Side-chain replacements in a nanobody against a BLUF domain protein

The target, a BLUF domain-containing protein from Alphaproteobacteria: MLNYIIYYSFSRSEVSSIELEGILRKARDWNQAHEITGLLIYRFNKMFKRGNFLQIIEGPKNSILLAWERISADPRHHTITVLEDGNFVERNFSAWSMGLKNLDTEMLREVPGFININNDHFWSNPNNLKPTALELLRNFYDMG

The starting binder, a 112-residue nanobody (VHH): EVQLVESGGGLVQAGGSLRLSCVASGIDSSLYSRAWYRQPPGNERDWVATIFFRVPEYADSVKGRFTVSRDNAKNTLYLQMNSLEPEDTATYYCWDYRHKIWGQGTLVTVSS

A model of the two together, with the target as the first chain:
């Protein structure tokens, strides 16, 4: 039995490429060690200089509880809202990955765990996600 | 076939309140991201508020005075506007991020 959480949050400030690389590397290592898979998306709005995180994580119950404690205590974001939680029969993700929108991704392209979410192929594969989770992720991406 | 229709605009004195509605048709009720924008006379459209799922976000100029909300059963987005100021005078538009469509707008005039 796998637990999952989907949450949405606001970044406290613009998150630099260096910070994003750090998040990616540390989170991927930690999540792999705890059998957590999923997707983190950071979306930046250049006009308002504001960013948002949307993440789905899935894994064993104890791992998800530990991950949530780390996420909830992370000072890089605030106003953290659980959009959905529950159980999966099987995994929707093969690994934990991170994608970016409205930011230069050049420094991150070759970092393990980075994925390009800015193409239609990623979004046109419905077998990767529960319909509800896919709709949340897609709508988050479409916000600009 | 997808349409957004705004309503609830009108003339109101400064300090007053209005509630705008945006009804969507031709769209499934699972709409997660919508926004209110406004266009003051002679100016470009400015972002006012966005709601993602059930989480709102506001422009600094309206934070604390305006509240965005939704009723999924009615496929309707609301904007409650309190403590209105003459600078809030504008045509208010509903925007759907997923389908990239605008409504036709509803005029709000705030008199001093």
């Amino acid at each position: 039995m796998l637990n999952y959480i989907i949450y949405y949050s606001f970044s406290r400030s613009e998150v630099s490429s260096i910070e994003l690389e750090g998040i990616l590397r540390k989170a991927r290592d930690w999540n792999q060690a705890h059998e957590i898979t999923g997707l983190l998306i950071y979306r930046f709005n250049k006009m308002f200089k504001r960013g948002n995180f949307l993440q789905i994580i899935e894994g064993p119950k104890n791992s998800i509880l530990l991950a949530w404690e780390r996420i909830s205590a992370d000072p890089r974001h605030h106003t953290i809202t659980v959009l959905e939680d529950g159980n999966f029969v099987e995994r929707n993700f093969s690994a934990w990955s991170m994608g970016l929108k409205n930011l230069d991704t050049e420094m991150l392209r070759e970092v393990p765990g980075f994925i390009n979410i800015n193409n239609d192929h990623f979004w046109s594969n419905p077998n990767n996600l529960k319909p509800t989770a896919l709709e949340l992720l897609r709508n988050f991406y479409d916000m600009g | 076939e997808v349409q957004l229709v705004e309503s609830g605009g009108g003339l109101v004195q400064a300090g007053g309140s209005l509630r705008l509605s945006c009804v969507a048709s031709g769209i499934d009720s699972s709409l997660y991201s919508r926004a209110w924008y406004r266009q003051p006379p002679g100016n470009e459209r400015d972002w006012v508020a966005t709601i993602f799922f059930r989480v709102p976000e506001y422009a600094d100029s309206v934070k604390g005075r305006f509240t965005v909300s939704r009723d999924n059963a009615k496929n309707t987005l609301y904007l409650q506007m309190n403590s209105l100021e003459p600078e809030d005078t504008a045509t208010y538009y509903c925007w759907d991020y997923r389908h990239k469509i605008w409504g036709q707008g509803t005029l709000v005039t705030v008199s001093s």

The site on the target has a helical side, running from Glu135 to Met143, and a sheet side made of Tyr8, Phe10, Arg50, Leu54 and Thr81 to Leu83, with Phe48 in a loop. The nanobody's CDR1 and CDR3 meet the helix, its CDR2 reaches across helix and strands, and its framework Trp47 rests against target Phe48. Both chains are numbered sequentially, without an antibody numbering scheme.

All the structures and outcomes here are predictions from a model, with no experiment behind them. Each round makes one or more replacements in the nanobody and compares the result with the baseline, the best design up to that point.

Round 1 is p.Tyr32Asn + p.Arg54Ile. In CDR1, Tyr32 lies against target Glu135, Leu136 and Asn139, while in CDR2, Arg54 hydrogen-bonds to the backbone of target Val82 and Leu83. Predicted affinity falls, and the variant has no reliable placement on the target. Asparagine offers the helix less nonpolar surface, and isoleucine has no side-chain hydrogen-bond donor. Either could be responsible.

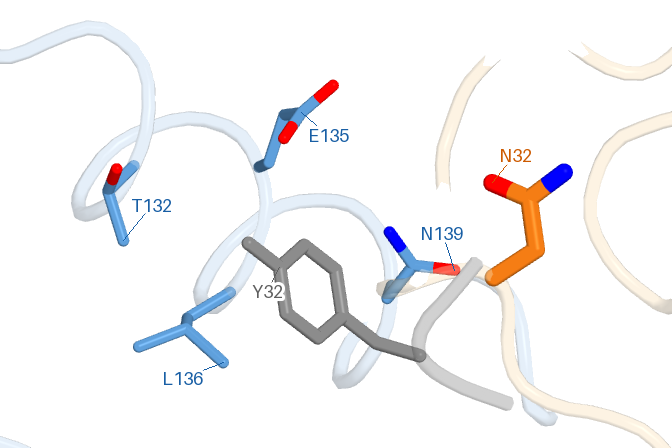
The p.Tyr32Asn replacement beside target Thr132, Glu135, Leu136 and Asn139, with the old side chain in gray, the new one in orange and target residues in blue. Here and below, any dashes link polar atoms that lie close in one sampled model; the text counts only contacts that most of the models share.

Round 2 tries p.Ser33Glu. This CDR1 serine hydrogen-bonds to target Asn139 and touches Met143. The variant is a poorer predicted binder, and its position is too uncertain for contacts to be read. Glutamate is longer and charged, and may not fit where a small hydroxyl meets the helix.

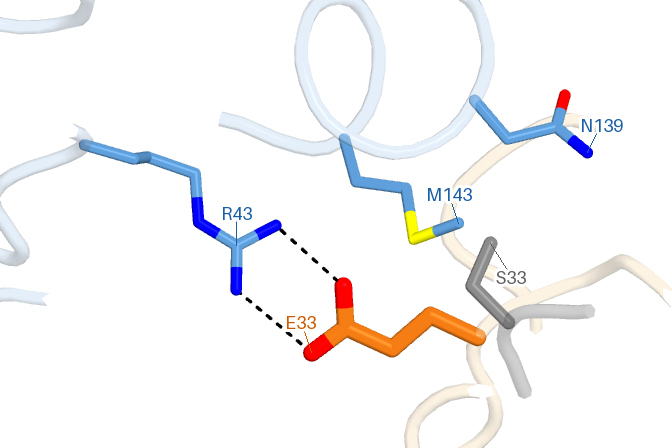
The p.Ser33Glu replacement with target Arg43, Asn139 and Met143.

Round 3 makes p.Ser33Pro, at the same contact with target Asn139 and Met143. Predicted affinity falls sharply, again without a dependable pose. Proline is compact, but it lacks both the hydroxyl and the backbone NH, and it constrains the loop. Small size alone is apparently not enough.

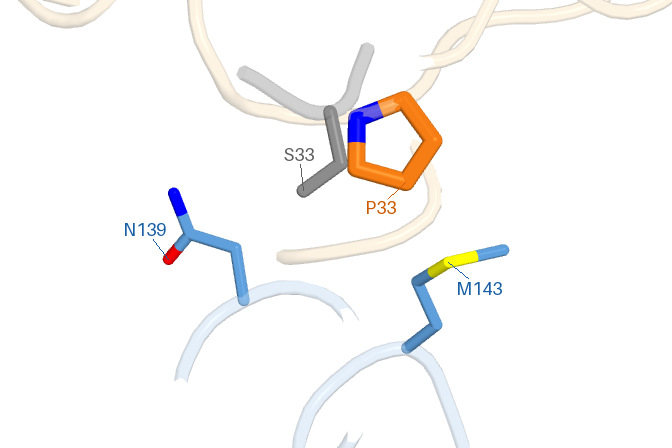
The p.Ser33Pro replacement with target Asn139 and Met143.

Round 4 moves to CDR2 with p.Glu57Trp. Glu57 rests on target Phe10 and forms a salt bridge with target Arg50. The result is a much poorer predicted binder that the model cannot dock with confidence. Tryptophan might in principle stack on either neighbor, but the lost charge pair and the added bulk probably outweigh that.

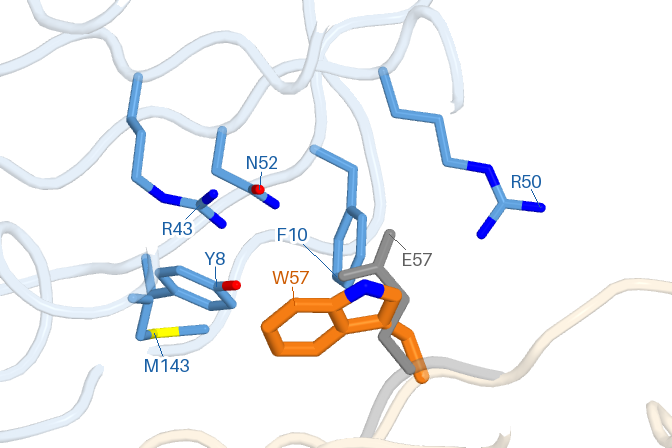
The p.Glu57Trp variant laid onto the earlier design's pose, near target Tyr8, Phe10, Arg43 and Arg50.

Round 5 is p.Phe52Met. The CDR2 ring sits between the target's sheet and helix, touching Tyr8, Leu54 and Leu83 on one side and Leu136, Asn139, Phe140 and Met143 on the other. Predicted affinity drops steeply, and no clear binding mode remains. Methionine is hydrophobic too, but a flexible chain probably cannot fill this pocket as a flat, rigid ring does.

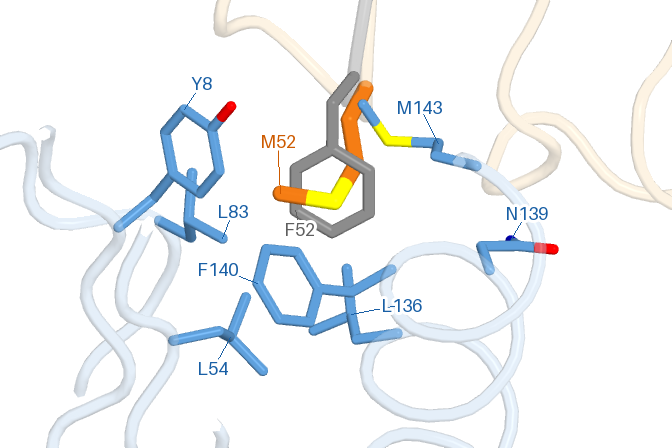
The p.Phe52Met replacement among target Tyr8, Leu54, Leu83, Leu136, Asn139, Phe140 and Met143.

Round 6 puts p.Phe52Leu into that same largely nonpolar pocket. This is a far poorer predicted binder, with an unresolved pose. Leucine is shorter than phenylalanine and branched. Taken with the methionine result, this suggests that the pocket selects for size and aromatic shape as well as hydrophobicity.

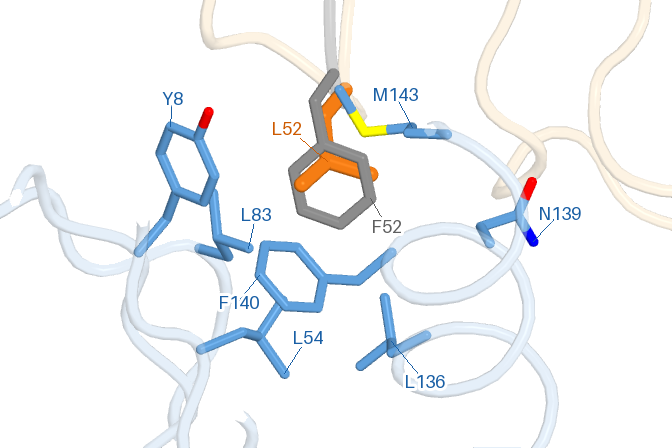
The p.Phe52Leu replacement among target Tyr8, Leu54, Leu83, Leu136, Asn139, Phe140 and Met143.

Round 7 tests p.Ser30Ile, at a CDR1 residue that only grazes target Glu135. Predicted affinity falls a long way, and the complex becomes uncertain. So light a contact does not explain the loss, though a bulky, beta-branched residue might disturb the loop's shape.

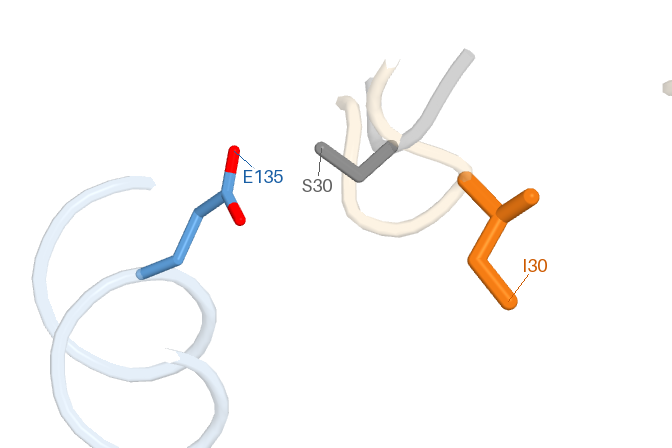
The p.Ser30Ile replacement near target Glu135.

Round 8 combines p.Pro56Asn + p.Arg98Met. Pro56 in CDR2 has no lasting contact with the target. Arg98 in CDR3 forms a salt bridge with target Asp142, but also lies against the like-charged target Arg138. The pair gives a much poorer predicted binder, with no trustworthy pose. Methionine removes the repulsion along with any polar bond to Asp142, and losing the proline may loosen CDR2. The two effects cannot be separated.

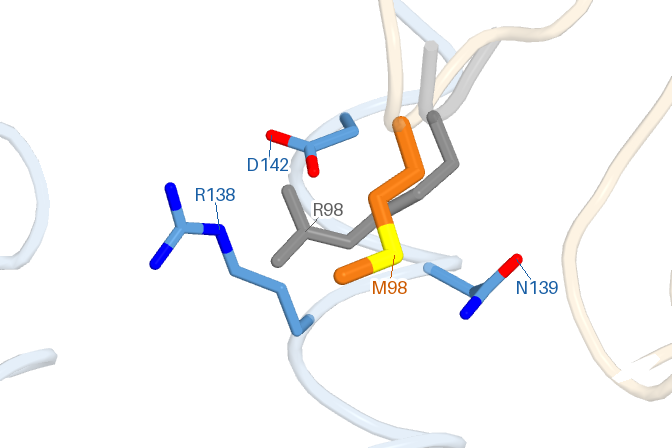
The p.Arg98Met replacement with target Arg138, Asn139 and Asp142.

Round 9 is p.Arg34Met, at a CDR1 position that makes no consistent contact with the target. Predicted affinity rises, and this variant becomes the baseline. Met34 also stays clear of the target, but its neighbor Ser33 now packs against target Asn139 and gains hydrogen bonds to it, one through its own backbone and one to the asparagine's. The benefit is probably indirect, with methionine letting the loop sit more closely on the helix.

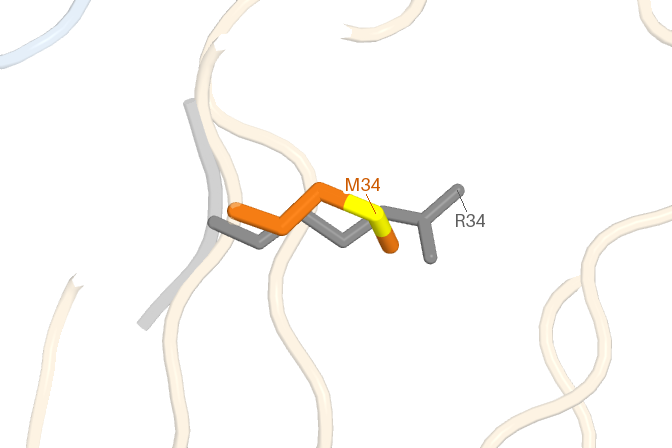
The p.Arg34Met replacement, with no target residue close enough to be drawn.

Round 10 pairs p.Leu31Gln + p.Phe52Leu. Leu31 in CDR1 only brushes target Asn139, whereas Phe52 occupies the pocket between sheet and helix. Predicted affinity is much lower, and the model finds no convincing placement. Leucine at 52 was costly by itself in round 6 and could account for this, so little can be said about Gln31.

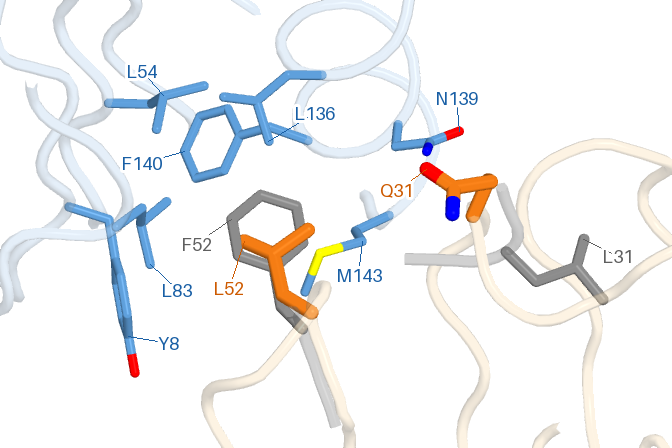
The p.Leu31Gln + p.Phe52Leu replacements, with target Tyr8, Leu54, Leu83, Leu136, Asn139, Phe140 and Met143.

Round 11 makes p.Phe52Met + p.Tyr97Asn, changing the pocket residue together with a CDR3 ring that rests on target Met143. The variant is a far poorer predicted binder whose pose is undetermined. Both aromatic contacts with Met143 are replaced at once. Since methionine at 52 already did badly alone, the asparagine's share is unknown.

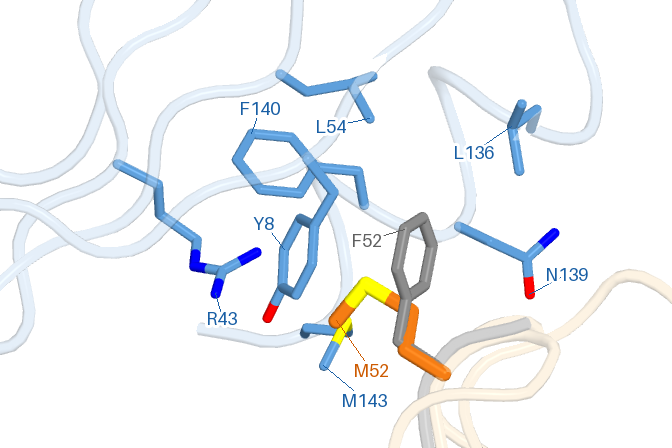
The p.Phe52Met replacement, with the variant laid onto the earlier design's pose, near target Tyr8, Leu54, Leu136, Asn139, Phe140 and Met143.

Round 12 tries p.Ser33Asn. In the current baseline, the serine hydrogen-bonds to both the side chain and the backbone of target Asn139, and packs against that residue and Met143. Predicted affinity falls heavily, leaving no reliable pose. Asparagine can make hydrogen bonds, but probably not in the same space and geometry. With glutamate and proline also disfavored, the position seems to need a side chain that is both small and polar.

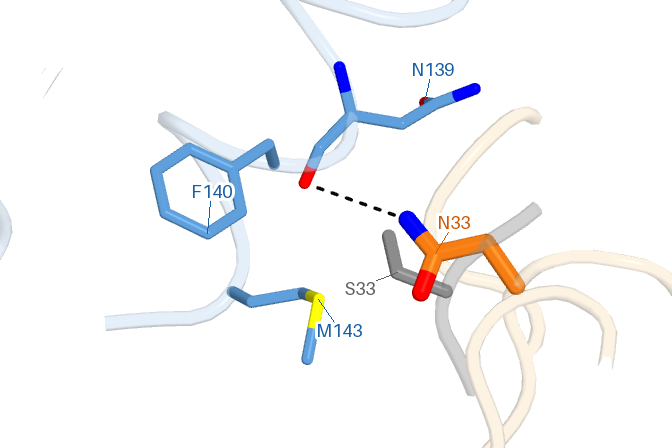
The p.Ser33Asn replacement with target Asn139, Phe140 and Met143.

Round 13 changes adjacent CDR3 residues, p.Arg98His + p.His99Arg. Arg98 lies against target Arg138 and Asn139 and pairs with Asp142, while His99 has no stable target contact. This is a better predicted binder, and both replacements enter the baseline. His98 still touches Arg138 and Asn139, and hydrogen-bonds to Asp142 in place of the salt bridge. Arg99 makes no steady contact, and the nanobody's Ser33 loses its bond to the backbone of target Asn139.

A largely neutral histidine plausibly relieves the repulsion from target Arg138 while keeping a polar link to Asp142, which the methionine of round 8 could not offer. Neither replacement is tried alone, however, so the gain belongs to the pair.

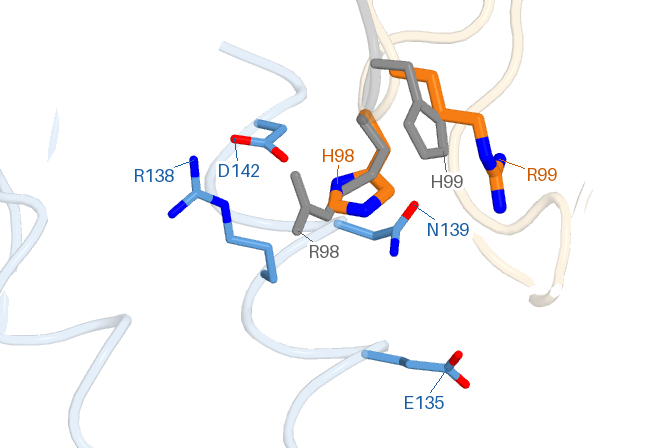
The p.Arg98His + p.His99Arg replacements with target Glu135, Arg138, Asn139 and Asp142.

Round 14 is p.Tyr32Leu, at the ring that covers target Glu135, Leu136 and Asn139. Predicted affinity rises, and the leucine is carried forward. It touches the same residues, so the contacts alone do not show why. A compact aliphatic side chain may simply fit better against Leu136 and the nonpolar parts of its neighbors.

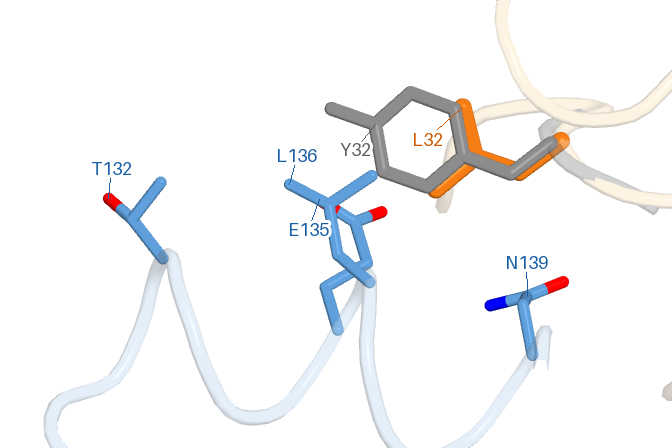
The p.Tyr32Leu replacement with target Thr132, Glu135, Leu136 and Asn139.

Round 15 tests p.Phe53Asp, where the CDR2 phenylalanine lies on target Leu83 and Leu136. The variant is a better predicted binder and takes over as the baseline. Asp53 touches both leucines and gains no salt bridge or hydrogen bond to the target, so the contacts leave this unexplained. Aspartate often suits tight turns, and one possibility is that it favors the loop shape that presents the neighboring Phe52.

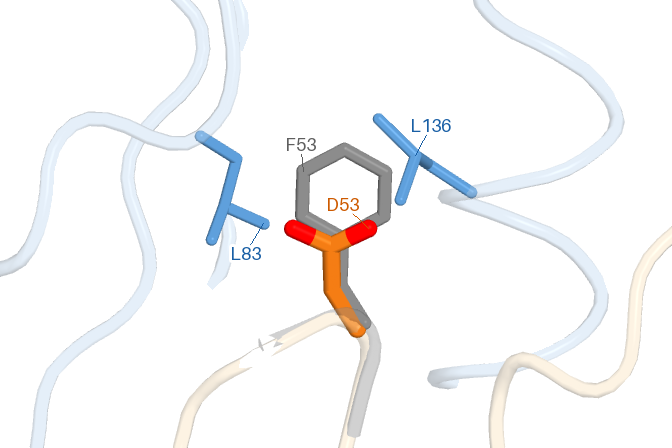
The p.Phe53Asp replacement with target Leu83 and Leu136.

Round 16 makes p.Tyr97Phe, removing the hydroxyl from the ring that rests on target Met143. Predicted affinity is essentially unchanged, and the baseline keeps its tyrosine. Phe97 holds the same contact, which suggests that the ring does the work and the hydroxyl adds little.

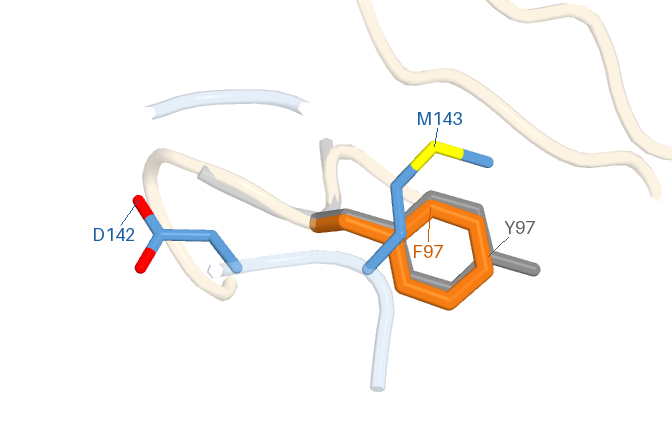
The p.Tyr97Phe replacement with target Asp142 and Met143.

Round 17 is p.Leu32Gln, at the leucine now lying against target Glu135, Leu136 and Asn139. Predicted affinity falls markedly, and the nanobody no longer has a well-defined position. Glutamine is similar in size but polar, so the likely loss is nonpolar packing on Leu136. That reading fits the tolerance of tyrosine, the preference for leucine and, less conclusively, the asparagine in round 1.

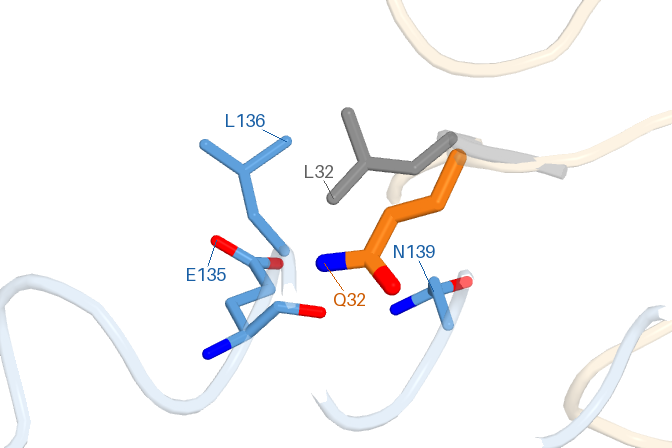
The p.Leu32Gln variant laid onto the earlier design's pose, with target Glu135, Leu136 and Asn139.

Round 18 tries p.Tyr97His, again at the contact with target Met143. It yields a much poorer predicted binder. His97 still touches Met143, so no lost contact accounts for the drop. The smaller, more polar imidazole is probably a worse partner for methionine than the six-membered ring of tyrosine or phenylalanine.

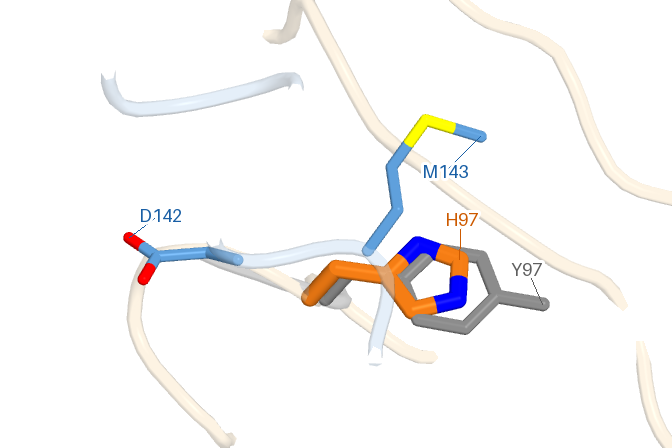
The p.Tyr97His replacement with target Asp142 and Met143.

The best design overall is the baseline from round 15, carrying p.Tyr32Leu + p.Arg34Met + p.Phe53Asp + p.Arg98His + p.His99Arg. It is a far better predicted binder than the starting nanobody, and its interface is modelled with confidence.

Its sequence is: EVQLVESGGGLVQAGGSLRLSCVASGIDSSLLSMAWYRQPPGNERDWVATIFDRVPEYADSVKGRFTVSRDNAKNTLYLQMNSLEPEDTATYYCWDYHRKIWGQGTLVTVSS

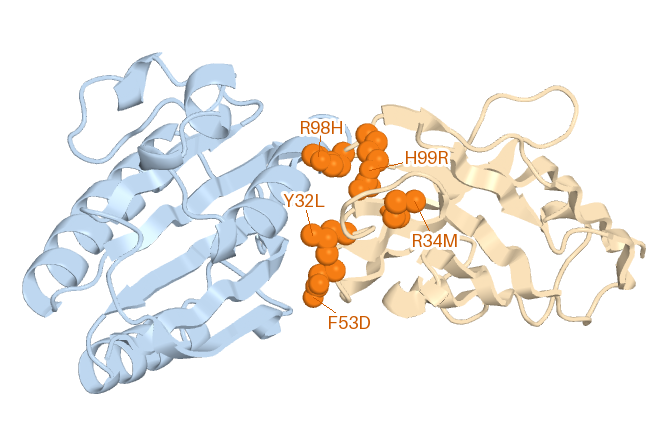
The whole final complex, with the target in pale blue, the binder in pale orange and the side chains that differ from the start as orange spheres.

For this target, the predictions favor an interface built around the nanobody's Phe52, in the pocket between sheet and helix. Along the target helix, they favor a nonpolar leucine at binder position 32 against Leu136, a small serine at 33 bonded to Asn139, and tyrosine or phenylalanine at 97 on Met143. Histidine at 98 bonds to target Asp142 without placing a full positive charge by Arg138, though it is supported only in company with Arg99.

On the sheet side, the favored design keeps Glu57 paired with target Arg50 and Arg54 bonded to the backbone of target Val82. Its Val55 packs on target Tyr8, Phe10 and Thr81, and its Trp47 on target Phe48, but neither is varied here. The predictions also prefer methionine at binder position 34 and aspartate at 53, possibly for their effects on loop shape.

They argue against aliphatic substitutes for Phe52, polar amides at 32, larger residues or proline at 33, histidine at 97, tryptophan at 57 and isoleucine at 30. In these models, hydrophobic bulk is favored where it matches the shape of the target, and even positions that hardly touch the target can shift predicted affinity.